# Editing a minibinder against a pyridoxamine 5'-phosphate oxidase domain protein

The target was a pyridoxamine 5'-phosphate oxidase N-terminal domain-containing protein from Actinomycetes.

Target sequence: MSRHGLDWDDPRLDGFWSQRRYATVTTLRRDGRPHTVPVAPVVDRTGRRVLILAAGSSQKVRNVEAAGGEARVTVCEIDGRHWVTVEGRAHVVRDPAVVADAERRYAERFRQPRVNPERVIVVVDVDRLLGTLGER

Starting binder: MSSAELAARAAEIRYELRQLRRLRRRLVRRARALRARGAGGNSAAGDEAGEISDEIDFVDGMLNFLEDELDDIEAEQRRRRHRHHHHHHH

Predicted complex (target, then binder):
Amino acid sequence: MSRHGLDWDDPRLDGFWSQRRYATVTTLRRDGRPHTVPVAPVVDRTGRRVLILAAGSSQKVRNVEAAGGEARVTVCEIDGRHWVTVEGRAHVVRDPAVVADAERRYAERFRQPRVNPERVIVVVDVDRLLGTLGER
Amino acid sequence: MSSAELAARAAEIRYELRQLRRLRRRLVRRARALRARGAGGNSAAGDEAGEISDEIDFVDGMLNFLEDELDDIEAEQRRRRHRHHHHHHH
């Protein structure tokens, strides 16, 4: 593990990911320029994934789909001097069962999301966790 | 929080919700118009519509956060009214 990496079983992550907050997601446009917008991320710790509820027409979704299913993505959550960044590869899932599962998980961290017929899920398969959660 | 502070915060949230709902309607209309131009082959209009859809996603999140806080405030206001009513009937 690199000196900057966090371990998935770090107990400080329980407290960090139980708090409601926005993160930023960065995706790459077709020409390589970054695109960063706020999101309310859902962490699936067992699957080592981040799930983002998004409108299918949104630019973050367009960027991920344009990359052909291996889009490089980062998600950065900040709380004062503590932060966690996810680095991973993303794809878009439109299957209603997957969307419904992500909505249930979203409601566990946040609240029941608004109804959105065009909702899709950006699934980030996490390669690396980075950040600082203070002294161990 | 005092009862006056709860009422003031609730009023502020109701105002913010009204403004966000108005903004959301404008964004939806604009995204629709831009999508029509993007379907005609205008890739810049298609990109702008996508960015407005990102903004709508954010506005929906803000609505959720504020609605949750307002629900908590209104529940606390109801609890205080019941305590006050119960006290007066002892």
């Amino acid at each position: 593990m690199s000196r900057h990496g966090l371990d998935w079983d770090d107990p400080r992550l329980d407290g960090f990911w139980s708090q409601r907050r926005y993160a930023t997601v960065t995706t790459l446009r077709r020409d390589g320029r970054p695109h960063t917008v706020p999101v309310a991320p859902v962490v699936d710790r067992t699957g080592r994934r981040v799930l983002i509820l998004a409108a299918g027409s949104s630019q973050k979704v367009r960027n991920v789909e344009a990359a052909g299913g291996e889009a490089r993505v980062t998600v950065c959550e900040i709380d004062g001097r503590h932060w966690v960044t996810v680095e991973g590869r993303a794809h878009v899932v439109r299957d209603p069962a997957v969307v419904a599962d992500a909505e249930r998980r979203y409601a566990e961290r946040f609240r029941q999301p608004r109804v959105n017929p065009e909702r899709v899920i950006v699934v980030v398969d996490v390669d690396r966790l980075l950040g600082t959660l203070g002294e161990r | 929080m005092s009862s006056a502070e709860l009422a003031a915060r609730a009023a502020e949230i109701r105002y913010e919700l009204r403004q966000l709902r108005r903004l959301r309607r404008r964004l939806v209309r604009r995204a629709r118009a831009l999508r029509a131009r993007g379907a005609g082959g205008n890739s810049a209009a298609g990109d702008e519509a996508g960015e407005i859809s990102d903004e709508i996603d954010f506005v929906d999140g803000m609505l959720n956060f504020l609605e949750d806080e307002l629900d908590d405030i209104e529940a606390e206001q109801r609890r205080r009214r019941h305590r006050h009513h119960h006290h007066h009937h002892h």

All structures and binding effects described here were computed, not measured.

1. With D54→S/G61→T installed, the binder was predicted to be far inferior to the starting design, which remained the incumbent. In the binder's second helix, D54 had formed a salt bridge with target K60 and hydrogen bonds to H35 and the backbone of Q59 and K60, whereas G61 had only grazed target Y22. The mutant could not be placed reliably on the target. Losing such a well-connected carboxylate was a plausible cause, although the added bulk at position 61 may also have mattered.

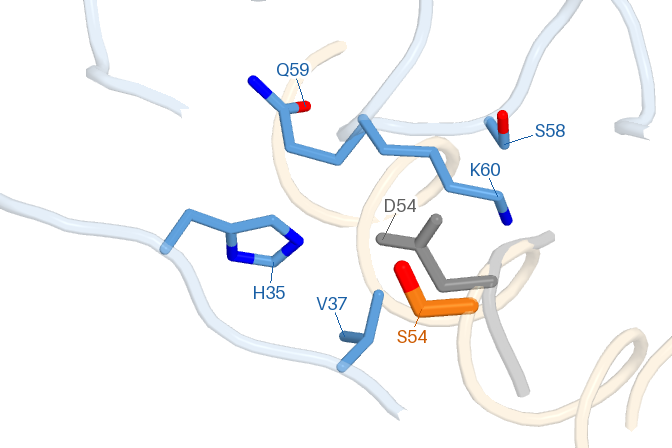
D54→S laid onto the earlier pose, with the old side chain gray, the new one orange, and target H35, V37, S58, Q59 and K60 blue. Each close-up shows one of several predicted models, with close polar atoms joined by dashes; the description keeps to bonds found in a majority of the models.

2. The modelled interaction of the D68→G mutant gained strength over the incumbent. Further along helix 2, D68 had paired with target R20 and rested against R111, while glycine merely brushed R111. These contacts did not explain the gain, but they showed that a salt bridge need not be worth keeping. The edit was carried forward.

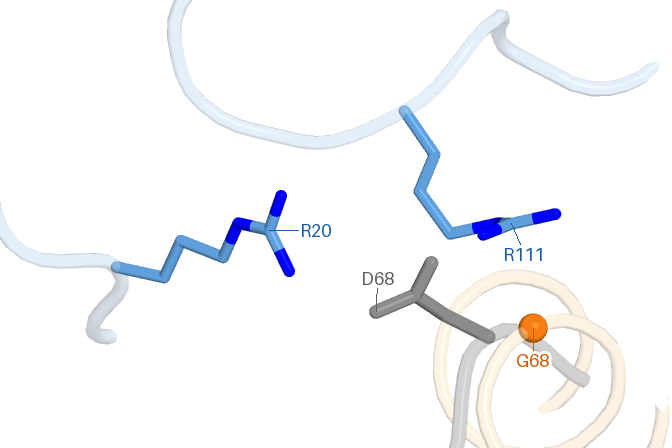
D68→G beside target R20 and R111.

3. After R21→E/I52→T/N64→D, the predicted interaction was essentially undisturbed. Reversing the charge at binder position 21, in helix 1, created a salt bridge with target R114. On helix 2, position 52 made no lasting contact in either form, and position 64 traded target R111 and the Q112 backbone for packing and a hydrogen bond with Y106. Together the new contacts brought no net benefit, and the incumbent stayed.

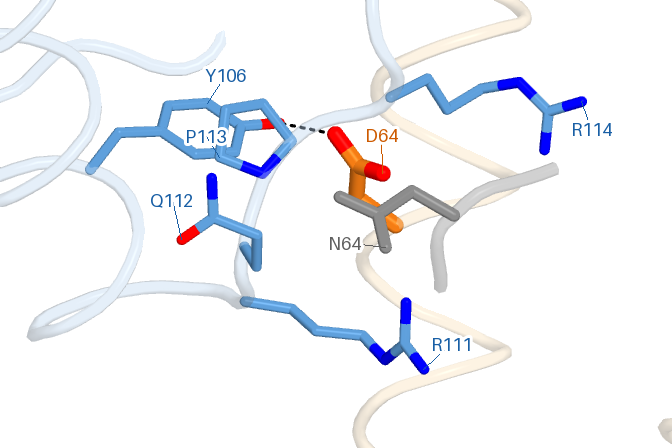
N64→D among target Y106, R111, Q112, P113 and R114.

4. The binder next received G61→A/N64→D, and the computed outcome for binding was an improvement. D64 again exchanged target R111 and Q112 for Y106, while the new methyl group brought A61 lightly against target A40 and Y106 as well as Y22. Alanine favors a helix more than glycine does and may also have filled a small gap. Neither edit was tested alone, so the credit belonged to the pair, which entered the incumbent.

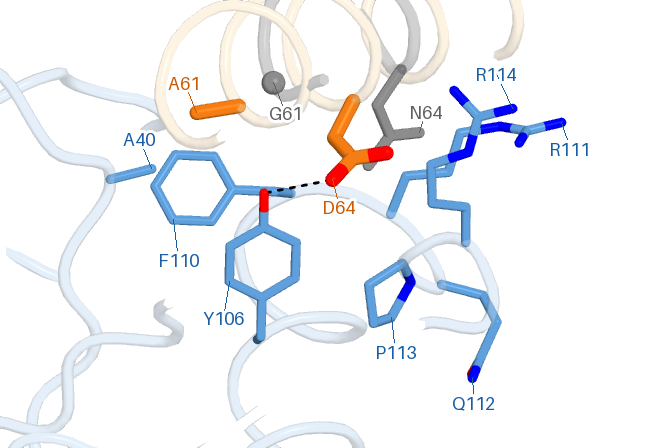
G61→A/N64→D with target A40, Y106 and F110 through R114.

5. The D71→R mutant was expected to bind about as well as the incumbent. Late in helix 2, D71 had formed a salt bridge with target R111, whereas arginine found no stable partner. The binder's neighboring D72 took up the pairing with R111, which may have cushioned the charge reversal. The edit was not kept.

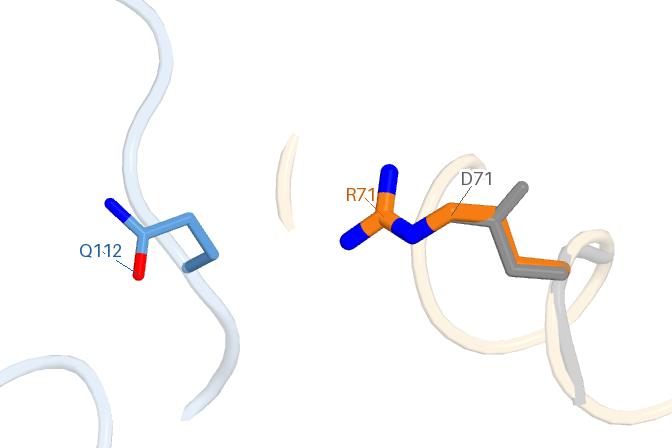
D71→R near target Q112, with the old binder laid onto the new pose.

6. With D54→Q/F65→D/E69→Y in place, the design was predicted to be a much poorer binder. Q54 still lay against target V37 but lost the bonds to H35 and K60. Binder F65 had nestled against target R20, Y22 and F110, where aspartate offered just a hydrogen bond to Y22, and position 69 stayed peripheral. Removing a paired charge and an aromatic surface probably both hurt, though their shares could not be separated. The mutant was dropped.

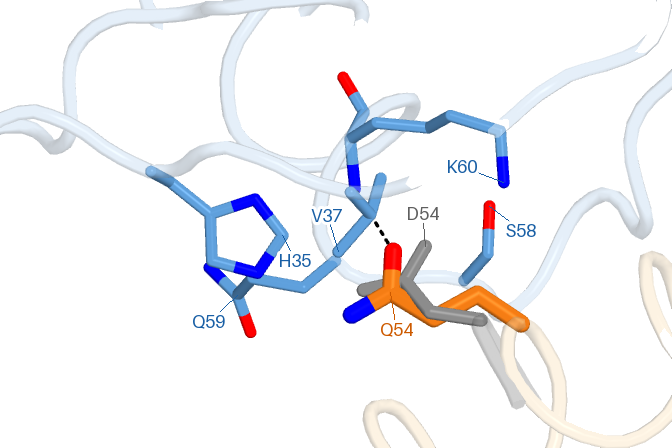
D54→Q with target H35, V37, S58, Q59 and K60.

7. The E67→F mutant roughly kept the incumbent's modelled binding strength. Glutamate had both leaned on target R111 and formed a salt bridge with it, and phenylalanine preserved only the packing. An aromatic ring can sit favorably against arginine, which perhaps offset the lost charge pair. The incumbent was retained.

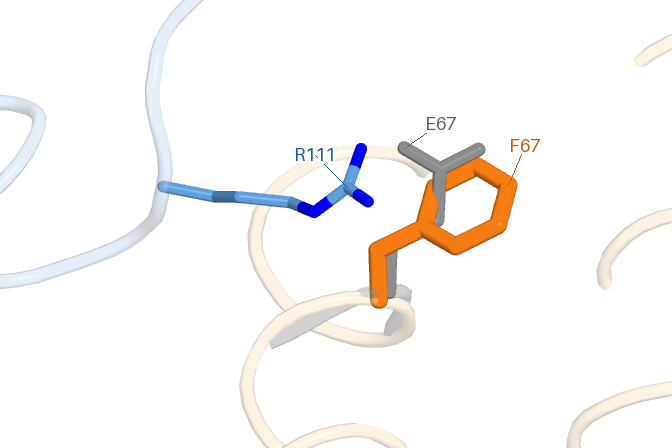
E67→F next to target R111.

8. S53→T left the predicted interaction much as it was. The binder's serine had hydrogen-bonded to target S57 and touched S58, whereas threonine rested against both loop residues without that bond. The hydrogen bond thus appeared replaceable by packing, and the edit was not adopted.

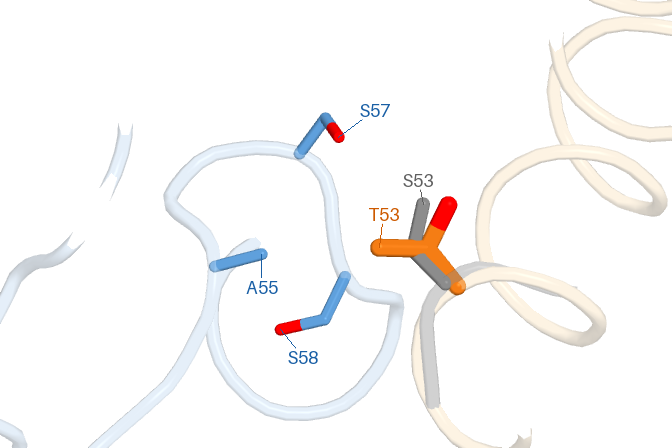
S53→T alongside target A55, S57 and S58.

9. The edits R35→V/S53→N were made together, and the computed outcome was no real change. Binder R35, in helix 1, had only skimmed target S57, and valine made no persistent contact. N53 maintained the hydrogen bond to S57 and packed against S57 and S58, again suggesting that several small polar side chains suited position 53. Neither edit was carried forward.

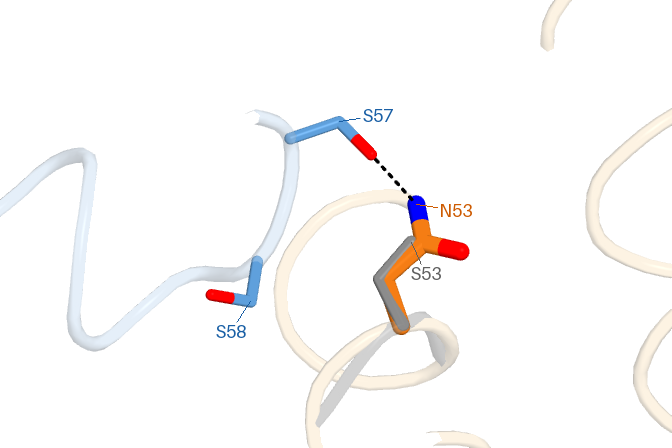
S53→N with target S57 and S58.

10. The E51→N mutant was predicted to bind about as avidly as the incumbent. The shorter, neutral side chain gave up a salt bridge with target R29 and made only glancing contact with H35 and Q59. That bridge apparently contributed little on balance, as is common when water competes for the charges. E51 stayed in the binder.

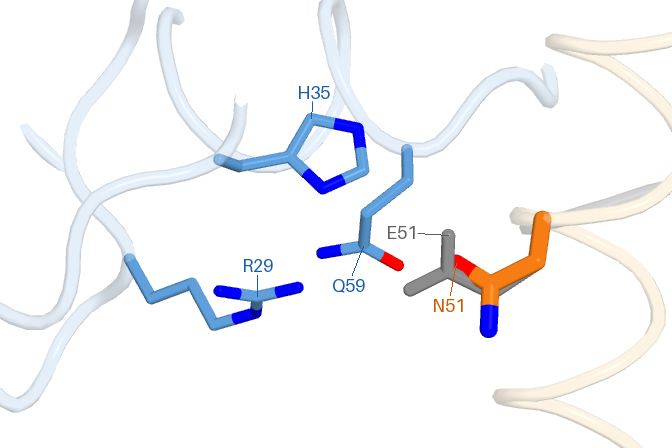
E51→N near target R29, H35 and Q59.

11. With R24→K/D47→W installed, the design was modelled as an equivalent binder. Lysine in helix 1 left a positive charge close to target R114, so the like-charge pairing persisted. Early in helix 2, tryptophan replaced a salt bridge to target R62 with packing against Q59 and R62. The larger surface may have compensated for the lost charge, as may new bridges from binder D64 and E67 to R114. The incumbent stood.

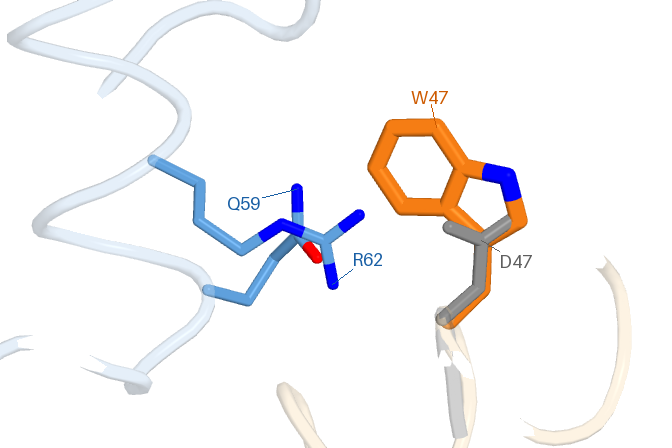
D47→W beside target Q59 and R62.

12. The predicted interaction of the R21→E/G50→A/H88→F mutant was stronger than the incumbent's. Binder E21 formed a salt bridge with target R114. A50 preserved the backbone-to-backbone hydrogen bond with target Q59 and added packing against Q59 and R62, while position 88, in the binder's tail, had no regular partner before or after. Because the E21 bridge had also appeared in mutant 3 without a net gain, the snug, helix-favoring alanine was an appealing explanation, but no mutant isolated it. All three edits joined the incumbent.

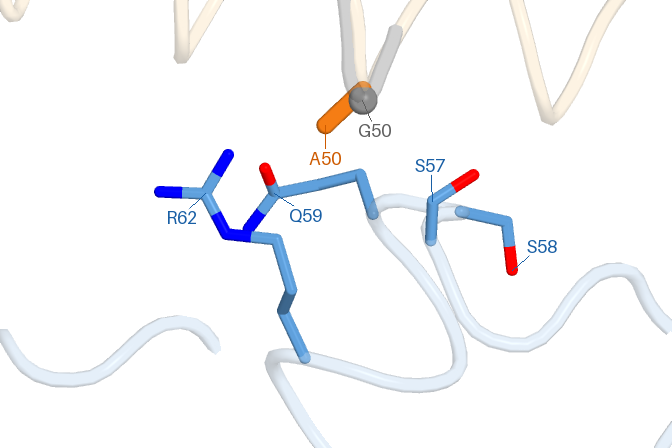
G50→A with target S57, S58, Q59 and R62.

13. Due to E51→K/G68→L, the modelled interaction was undermined. K51 lost the glutamate's bonds to target R29 and H35 and brought a positive charge to an already basic patch. L68 gained packing against target R20 and F110, while binder M62 lost its contact with Y22. Since neutral asparagine had been tolerated at position 51, charge repulsion there or renewed bulk at 68 seemed a likelier cause than the missing bridge alone. Both edits were discarded.

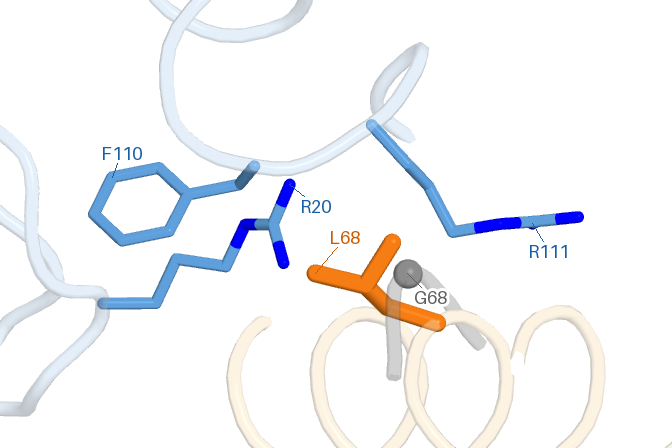
G68→L among target R20, F110 and R111.

14. A single edit, F65→Y, was made, and predicted binding was effectively unchanged. Tyrosine covered target R20, Y22 and F110 as phenylalanine had, losing only the contact with target R21. This patch seemed to accept either ring, with nothing gained from the hydroxyl, and the incumbent kept F65.

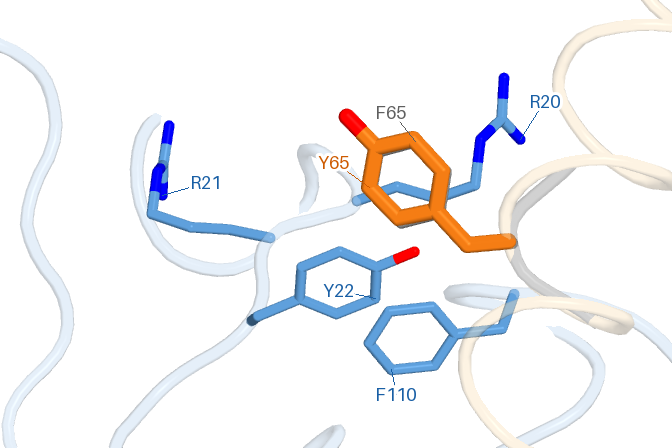
F65→Y with target R20, R21, Y22 and F110.

15. The A50→P/D54→Q mutant was expected to bind less avidly than the incumbent. Proline reproduced alanine's contacts with target Q59 and R62. Glutamine held on to target H35, V37 and the K60 backbone, but lost the K60 salt bridge and the contacts with Q59. This pointed to a need for aspartate's charge and short reach at binder position 54, although proline may also have strained the helix. The mutant was set aside.

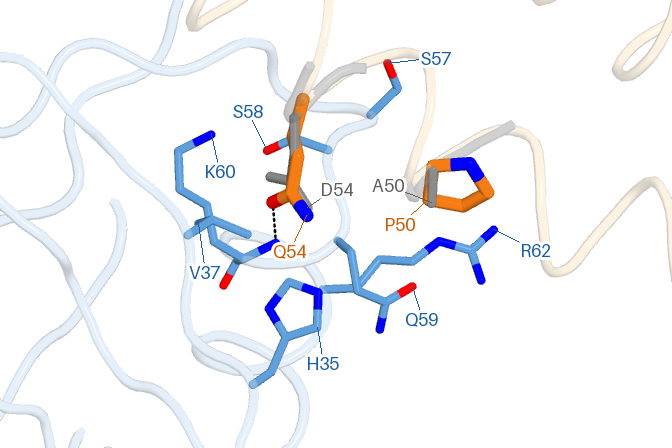
A50→P/D54→Q with target H35, V37, S57 through K60, and R62.

16. With D54→P installed, the binder was predicted to be greatly inferior. Proline retained only packing against target Q59, and the binder shifted on the target, losing the bridge from D47 to target R62 and the backbone bond from A50 to Q59. Proline lacks a carboxylate and tends to distort helices, and both properties probably counted. The result agreed with every other mutant that replaced D54, and the incumbent remained.

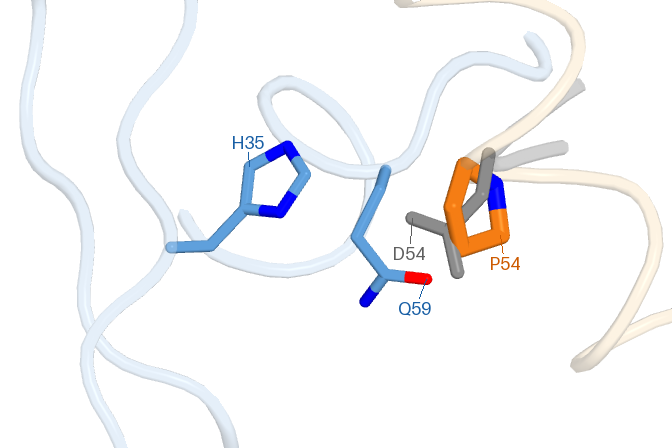
D54→P near target H35 and Q59, with the old binder laid onto the new pose.

17. The computed interaction of the D57→M/D71→E mutant lost strength against the incumbent. Methionine still lay against target A54 and A55 but lacked aspartate's hydrogen bond to the A55 backbone and its salt bridge with K60. Binder D54 also lost its bond to target H35. E71 preserved the bridge to target R111, and that position had tolerated even arginine, so the edit at 57 was the likelier cause. Neither was kept.

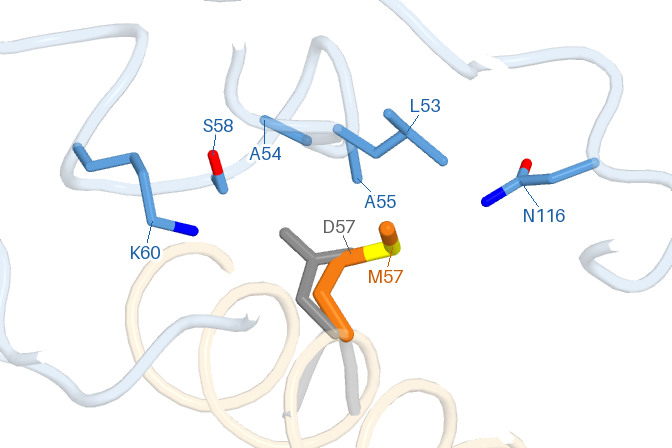
D57→M among target L53, A54, A55, S58, K60 and N116.

The best design overall was mutant 12. It carried R21→E/G50→A/G61→A/N64→D/D68→G/H88→F relative to the start and was predicted to bind far better, with a confidently modelled interface.

Final binder: MSSAELAARAAEIRYELRQLERLRRRLVRRARALRARGAGGNSAAGDEAAEISDEIDFVDAMLDFLEGELDDIEAEQRRRRHRHHHHFHH

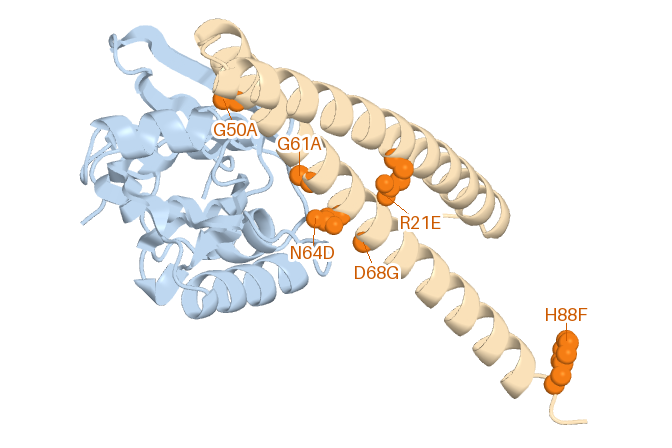
The whole final complex, with the target pale blue, the binder pale orange, and side chains that differ from the start as orange spheres.

Against this arginine-rich site, the predictions favored an acidic second helix centered on binder D54 and D57. Both short carboxylates paired with target K60 and hydrogen-bonded to the nearby backbone, and D54 also engaged H35. Binder F58, M62 and F65 supplied a hydrophobic surface around target Y22, with tyrosine also acceptable at 65.

Around that core, the predictions favored small binder residues: glycine at 68 and, in combination with other edits, alanine at 50 and 61. Those combinations also placed D64 against target Y106 and E21 against target R114. Binder positions 47, 53, 67 and 71 tolerated substitution, as did 51 when given asparagine, so several outer salt bridges appeared optional. The clearest thing to avoid was replacing D54. Mutants with several edits also cautioned, less directly, against removing the charge at 57 or the ring at 65, and against combining a positive charge at 51 with bulk at 68.